# Shaping a nanobody against a response regulator

The target is a response regulator from Phyllobacteriaceae, possibly a single domain of it. The site spans its C-terminal helix and tail, its N-terminus, and the end of an earlier helix with the adjoining loop.

Target sequence: MRILLLEDEFLIAMDVEQLCRDNGAREVVTVKDLDEIEQDKVAENFDAAILDVMVSGTSTLGFARRIRAQRLPFIFASGYTDMDEVFQTFPGIPVVDKPYSGGDLIEALAAAISRLRGSGRV

Starting nanobody: EVQLVESGGGLVQPGGSLTLSCAASGSISSFKQVAWYRQAPGKKRELVAGILSSGYTYYMDSVKGRFTISRDNAKNSVYLQMNSLRAEDTAVYYCAAAEGLLGLDFYWGQGTLVTVSS

Modelled complex:
Amino acid sequence: MRILLLEDEFLIAMDVEQLCRDNGAREVVTVKDLDEIEQDKVAENFDAAILDVMVSGTSTLGFARRIRAQRLPFIFASGYTDMDEVFQTFPGIPVVDKPYSGGDLIEALAAAISRLRGSGRV
Amino acid sequence: EVQLVESGGGLVQPGGSLTLSCAASGSISSFKQVAWYRQAPGKKRELVAGILSSGYTYYMDSVKGRFTISRDNAKNSVYLQMNSLRAEDTAVYYCAAAEGLLGLDFYWGQGTLVTVSS
Repeated sequence: MRILLLEDEFLIAMDVEQLCRDNGAREVVTVKDLDEIEQDKVAENFDAAILDVMVSGTSTLGFARRIRAQRLPFIFASGYTDMDEVFQTFPGIPVVDKPYSGGDLIEALAAAISRLRGSGRV
Repeated sequence: EVQLVESGGGLVQPGGSLTLSCAASGSISSFKQVAWYRQAPGKKRELVAGILSSGYTYYMDSVKGRFTISRDNAKNSVYLQMNSLRAEDTAVYYCAAAEGLLGLDFYWGQGTLVTVSS
């Protein structure tokens, strides 16, 4: 499984990359800036995504809409910021609050993947 | 060395029920994900249902409400309860298990045949 991680804090990204690999991910690609990504072809290159709500001062909600349209499973990982817009725009998408346990992050991601698998995707 | 053994397949009439079981040679609780797949003649193997170590369950749309996956650690087994069976459910059913929640490398059983016919 190849996972896209949007995270601009290096130590957090390193921890998440290791958690994903320890749980069976083949590769984690971490980006700090949405300009590094071909946003309309993400589902062609990745199996799932983990999104910080903000990276390098830019909201990821627009990007999240694009990958939702591509039917890519994803979760949000966020700090203690106001999440009302995320909940209103993405009802049913898991949001994992920082600081999180490694178990909580990986279970949320696995559940998001499984939900799309159960919706008729193999 | 881990081995998975399916049982409970057989011939059943439409509308009938069967319970499939999957037993592991080691502890079934050591797997982060256990799933049932099926393969009908001339078709690709397809996911039917799965259960995560957390207890989270998921199902393909065509079996929701009819099939129930469960795990019983005391009996070292995972079950697929199949109700309201239809001819389209005829397939070889495979138990599959993964050690990682994000891994796609499954250990596979040999399969058990389910035939739904009048």

All structures here are computed, so read every effect on binding as a prediction, not a measurement. Numbering is sequential along each chain, and residues belong to the binder unless marked as the target's.

## S54N and L101I

Problem: What do S54N in CDR2 and L101I in CDR3 do to the starting design?

Solution: They are predicted to weaken binding, so the start is kept. A hydroxyl becomes an amide and a hydrophobic branch shifts, but neither design docks reliably enough to reveal a cause.

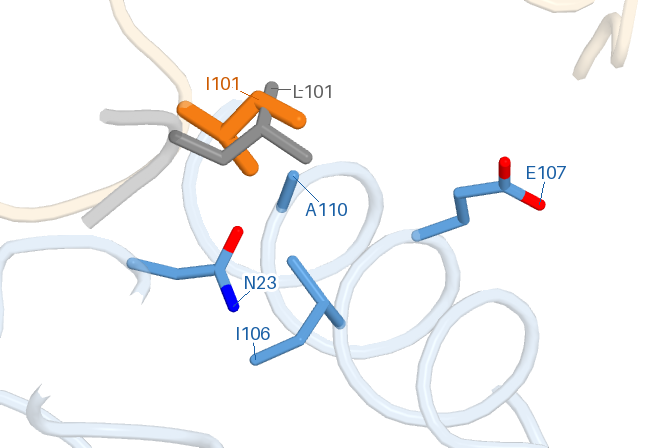
L101I beside target N23, I106, E107 and A110, with the old side chain gray, the new one orange and target residues blue. Each close-up shows one of several predicted models, with close polar atoms joined by dashes; the text counts only contacts that most of the models share.

## Q33L and D105T

Problem: How does the start respond to Q33L in CDR1 and D105T in CDR3?

Solution: Predicted affinity rises, making this mutant the best design so far. A defined pose emerges, with L33 grazing target A110 and S114, and T105 grazing target R117. Leucine may suit this alanine-rich helix better than glutamine, though such light contacts explain little.

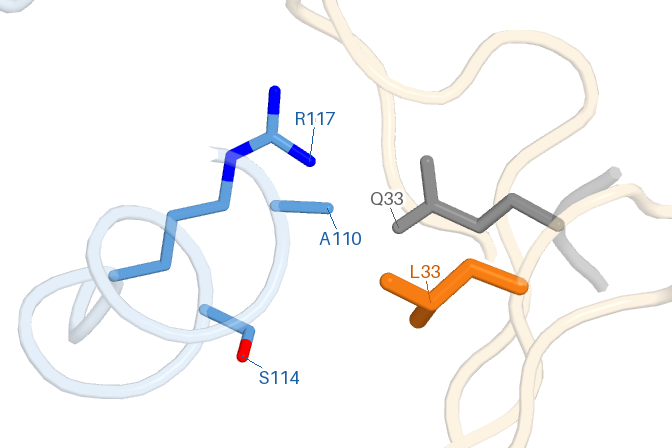
Q33L beside target A110, S114 and R117.

## L101S and F106K

Problem: What follows from adding L101S and F106K in CDR3?

Solution: A large predicted loss. L101 lay against target I106 and A110, while F106 brushed target S114 and R117. The mutant has no reliable pose, perhaps because serine gives up hydrophobic contact and lysine brings positive charge near arginine.

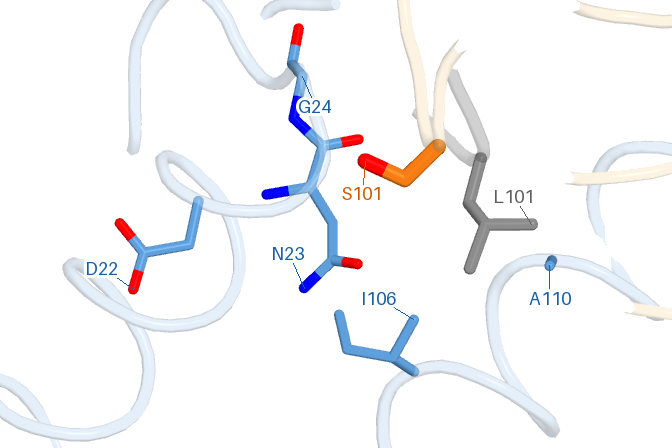
L101S overlaid on the earlier pose, near target I106 and A110.

## L33Y, Y56H, L102Q and L104W

Problem: How do L33Y, Y56H, L102Q and L104W, spanning all three CDRs, fare?

Solution: Predicted affinity falls sharply, and docking becomes uncertain. L102 nestled among target C20, N23, G24, A25 and L109, a largely nonpolar pocket that may disfavor glutamine. However, Y56 also met target E107 and L104 met target M1, so blame cannot be assigned.

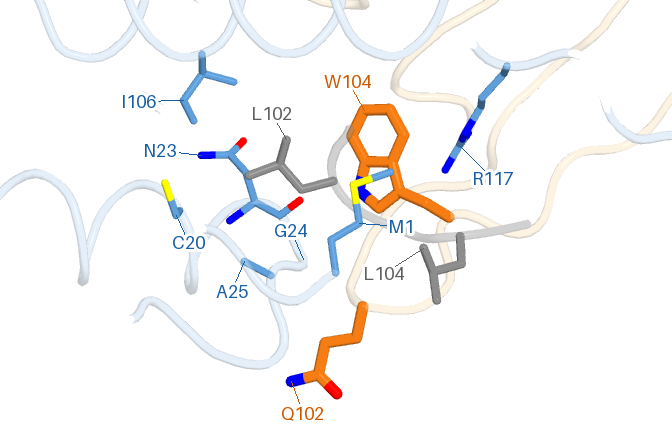
L102Q and L104W overlaid on the earlier pose, near target M1, C20 and A25.

## S54A, Y58R, L101R and L104I

Problem: What is the effect of S54A, Y58R, L101R and L104I?

Solution: They are predicted to be very harmful, leaving no dependable pose. Alanine cannot keep the hydrogen bond from S54 to target E107. The arginines put charge where Y58 covered target A111 and L101 covered target I106, probably a poor match.

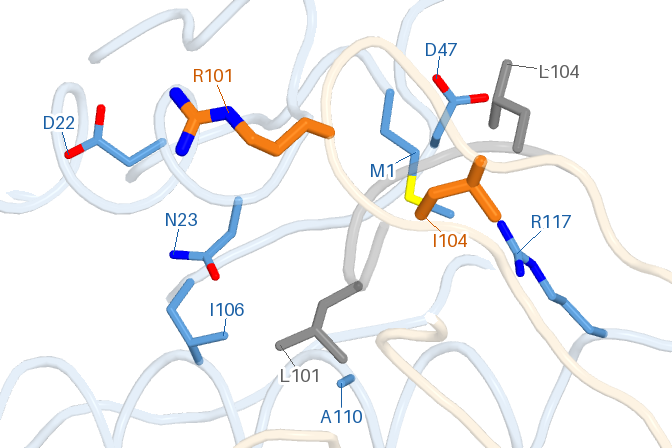
L104I and L101R overlaid on the earlier pose, near target M1, I106 and A110.

## Y58V and L101H

Problem: What happens with Y58V in CDR2 and L101H in CDR3?

Solution: Binding is predicted to weaken greatly, with no settled pose. Valine lacks the hydroxyl that linked Y58 to target S114, and the more polar histidine may suit target I106 and A110 less well than leucine.

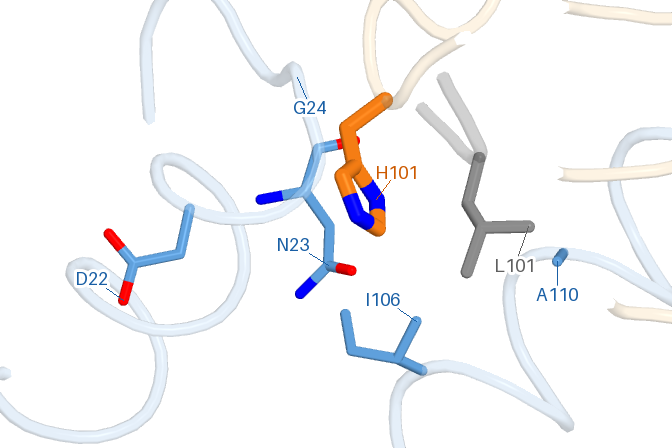
L101H overlaid on the earlier pose, near target I106 and A110.

## Y59E and T105Y

Problem: Where do Y59E in CDR2 and T105Y in CDR3 lead?

Solution: To a steep predicted loss and uncertain docking. The swaps add charge and bulk, respectively, but Y59 only skimmed target R115, as T105 did target R117. These contacts do not explain the drop.

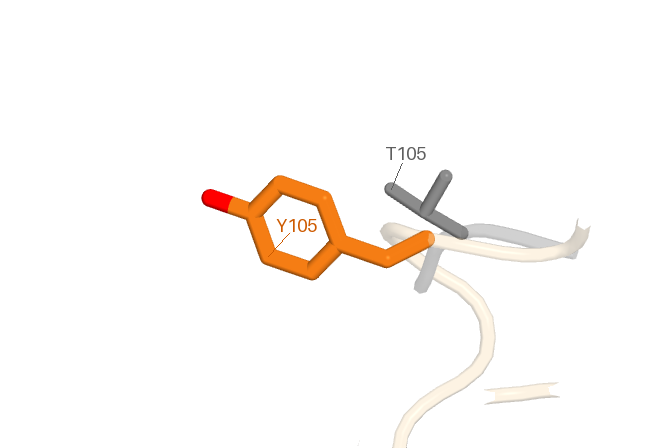
T105Y overlaid on the earlier pose, with no target residue close enough to draw.

## Y58R and L102G

Problem: How does pairing Y58R with L102G turn out?

Solution: Predicted affinity drops steeply, and the pose is unresolved. The L102 backbone hydrogen-bonded to the backbones of target M1 and N23. Glycine could do likewise, but would vacate the pocket and may loosen CDR3. Losing the Y58 ring could also contribute.

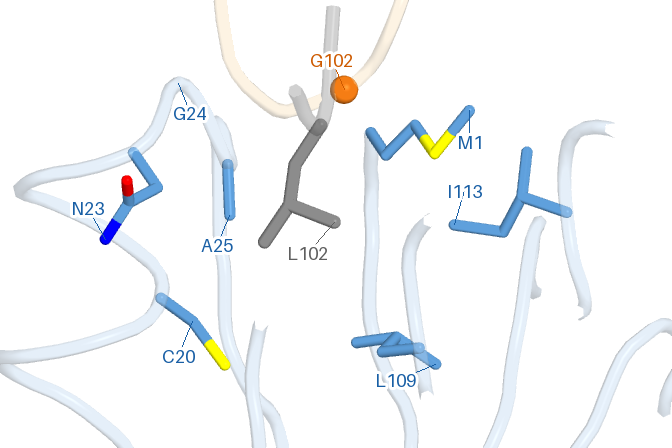
L102G overlaid on the earlier pose, near target M1, C20, N23 and L109.

## Y58R and L101Y

Problem: What if Y58R accompanies L101Y?

Solution: This mutant is predicted to bind far more weakly and cannot be placed reliably. Tyrosine may be too bulky where L101 met target I106 and A110, or arginine may poorly replace the ring against target A111.

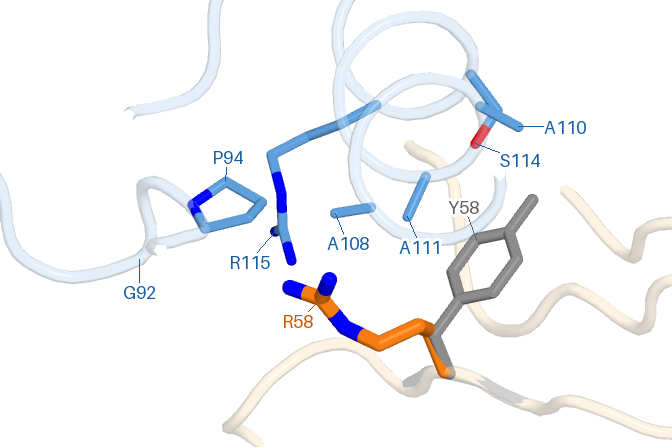
Y58R overlaid on the earlier pose, near target A111, S114 and R115.

## S54E and A98G

Problem: What comes of S54E in CDR2 and A98G in CDR3?

Solution: A large predicted loss, without a clear pose. Glutamate may repel target E107, the former hydrogen-bond partner of S54. A98 had no lasting target contact, though glycine could make its loop floppier.

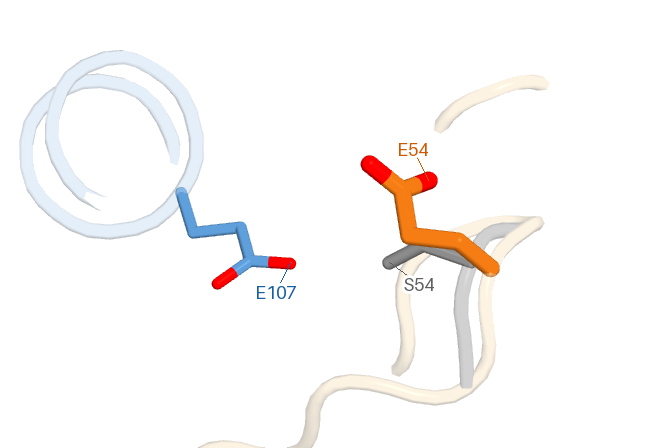
S54E overlaid on the earlier pose, near target E107.

## Y58A and T105D

Problem: How does Y58A behave alongside the reversion T105D?

Solution: The pair is predicted to be strongly harmful, and docking is uncertain. Alanine removes the ring and hydroxyl that engaged target A111 and S114. Aspartate might attract nearby target R117, but any such benefit fails to rescue this mutant.

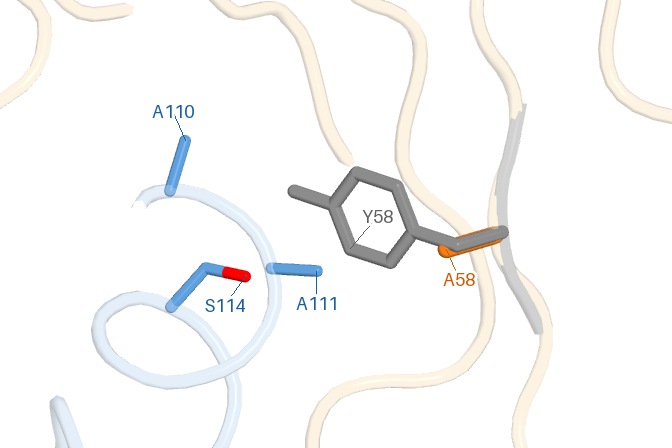
Y58A overlaid on the earlier pose, near target A110, A111 and S114.

## S54K, Y56K, G100N and L102T

Problem: What do S54K and Y56K in CDR2 do with G100N and L102T in CDR3?

Solution: Predicted affinity falls a long way, and no firm pose remains. S54 and Y56 both contacted target E107, so lysines look complementary, yet may fit poorly. Threonine may also underfill the pocket L102 occupied, while asparagine adds bulk near target N23.

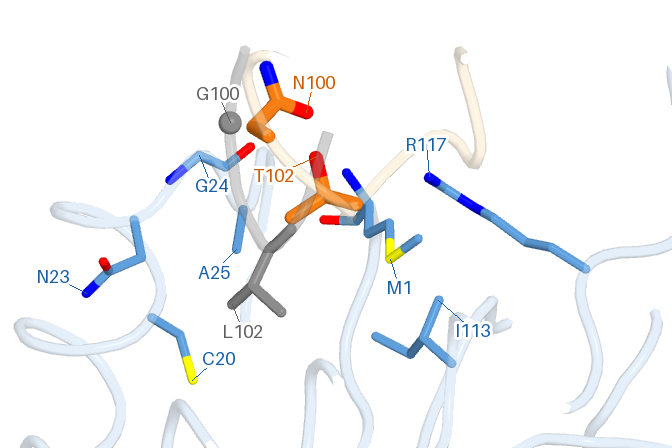
L102T and G100N overlaid on the earlier pose, near target C20, N23 and A25.

## Y56W, Y58F, G100R and F106L

Problem: How do Y56W, Y58F, G100R and F106L affect binding?

Solution: They are predicted to weaken it greatly, leaving the pose in doubt. Phenylalanine cannot hydrogen-bond to target S114, and tryptophan and arginine might crowd target E107 and N23, respectively. No single cause is isolated.

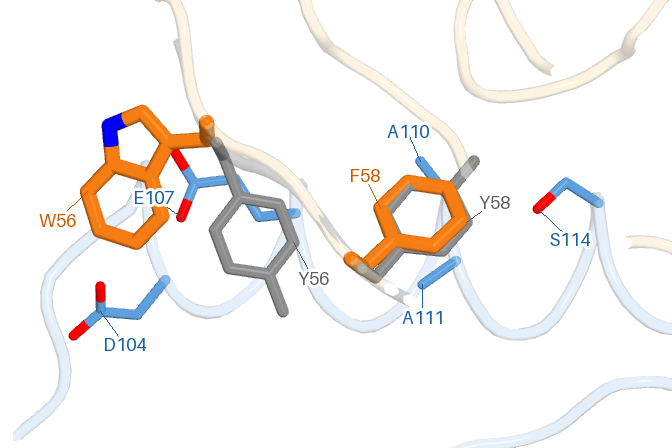
Y58F and Y56W overlaid on the earlier pose, near target E107, A111 and S114.

## Y58I and L102Y

Problem: What results from Y58I with L102Y?

Solution: A heavy predicted loss, with no trustworthy pose. Tyrosine may overfill the pocket around target C20 and A25, while isoleucine gives up the hydrogen bond to target S114.

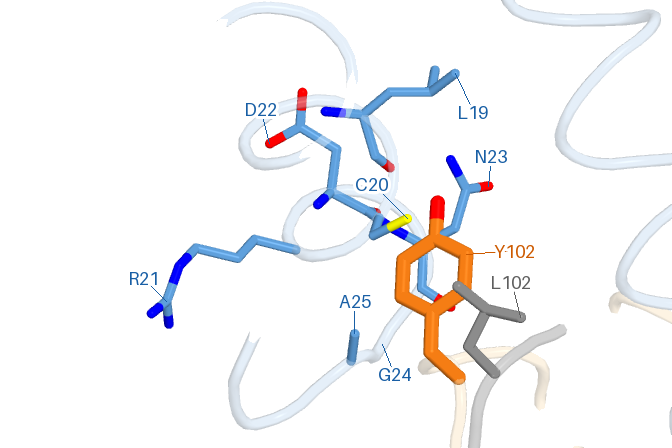
L102Y overlaid on the earlier pose, near target C20, N23 and A25.

## Y58I and G103V

Problem: What results from Y58I with G103V?

Solution: A large predicted gain, and this becomes the best design so far. In CDR3, V103 keeps the backbone hydrogen bond to target R117 and adds side-chain contact with target G24. I58 retains target A111 but loses target S114, which framework L47 now meets. Valine plausibly fills space and steadies the loop, though it is not tested alone.

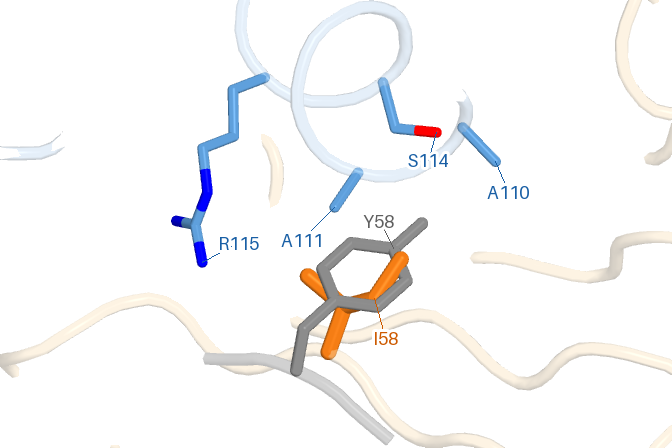
Y58I beside target A110, A111, S114 and R115.

## Y56K and F106K

Problem: How does this new design take Y56K and F106K?

Solution: Predicted affinity falls sharply. The rings rested against target E107 and R117, respectively, which the lysines hardly reach. Y37 and V103 also lose hydrogen bonds, and R45 leaves target V122. Broad aromatic surfaces seem more useful here than positive charge.

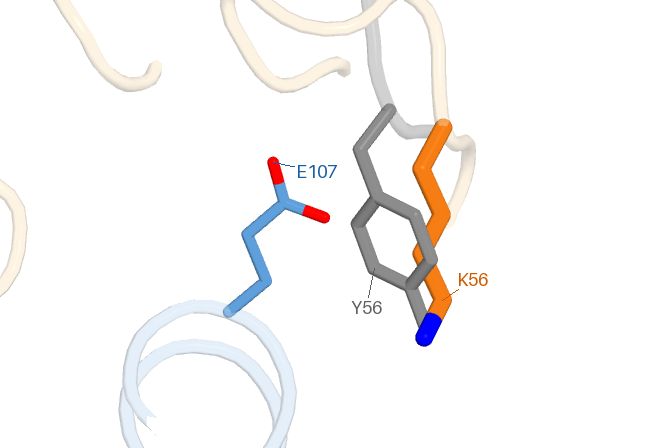
Y56K beside target E107.

## F31L, I58Y, E99P and G100E

Problem: What do F31L, E99P, G100E and the reversion I58Y bring?

Solution: They are predicted to strengthen binding, and all are carried forward. Y58 regains its hydrogen bond to target S114, E100 brushes target D22, N23 and G24, and L52 gains contact with target A110. L31 and P99 make no persistent contact, though proline may stiffen CDR3. The restored bond may help, but its share is unknown.

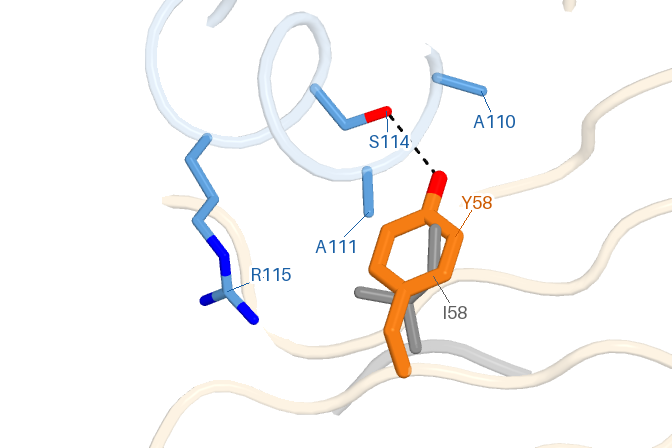
I58Y beside target A110, A111, S114 and R115.

## Y58F, P99R, E100I and V103T

Problem: What changes with Y58F, P99R, E100I and V103T?

Solution: The set is predicted to be very harmful and is dropped. F58 still lies against the helix but loses its hydrogen bond. T103 loses contact with target G24 and the bond to target R117, while backbone bonds from L101 to target N23 and L102 to target M1 vanish. L104 gains contacts with target D47 and R117, suggesting that CDR3 shifts into a poorer fit.

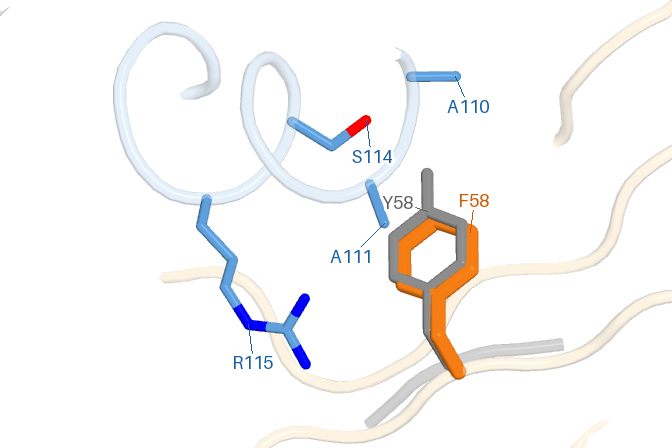
Y58F beside target A110, A111, S114 and R115.

## What this target wants

The best design overall carries F31L, Q33L, E99P, G100E, G103V and D105T, and is predicted to bind far better than the start.

Final sequence: EVQLVESGGGLVQPGGSLTLSCAASGSISSLKLVAWYRQAPGKKRELVAGILSSGYTYYMDSVKGRFTISRDNAKNSVYLQMNSLRAEDTAVYYCAAAPELLVLTFYWGQGTLVTVSS

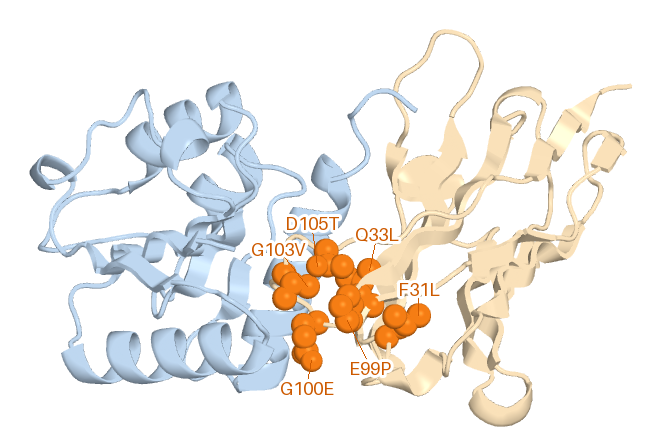
The final complex, with the target pale blue, the binder pale orange and side chains that differ from the start as orange spheres.

The predictions favor a hydrophobic CDR3 stretch anchored by backbone hydrogen bonds: L101 against target I106 and A110, L102 in the pocket by target C20 and L109, V103 against target G24, and L104 against target M1. F106 adds a ring against target R117.

In CDR2, they favor a small hydrogen-bonding S54 and aromatic Y56 at target E107. Y58 covers target A111 and bonds to target S114, although isoleucine is tolerated alongside V103. Framework Y37, R45, L47, Y94 and W108 extend the interface over the helix end and tail.

Since swaps always come in groups, these preferences are inferences. The predictions argue against polar or bulky replacements at 101 and 102, glycine at 102, and charged side chains at 54, 56, 58 and 106.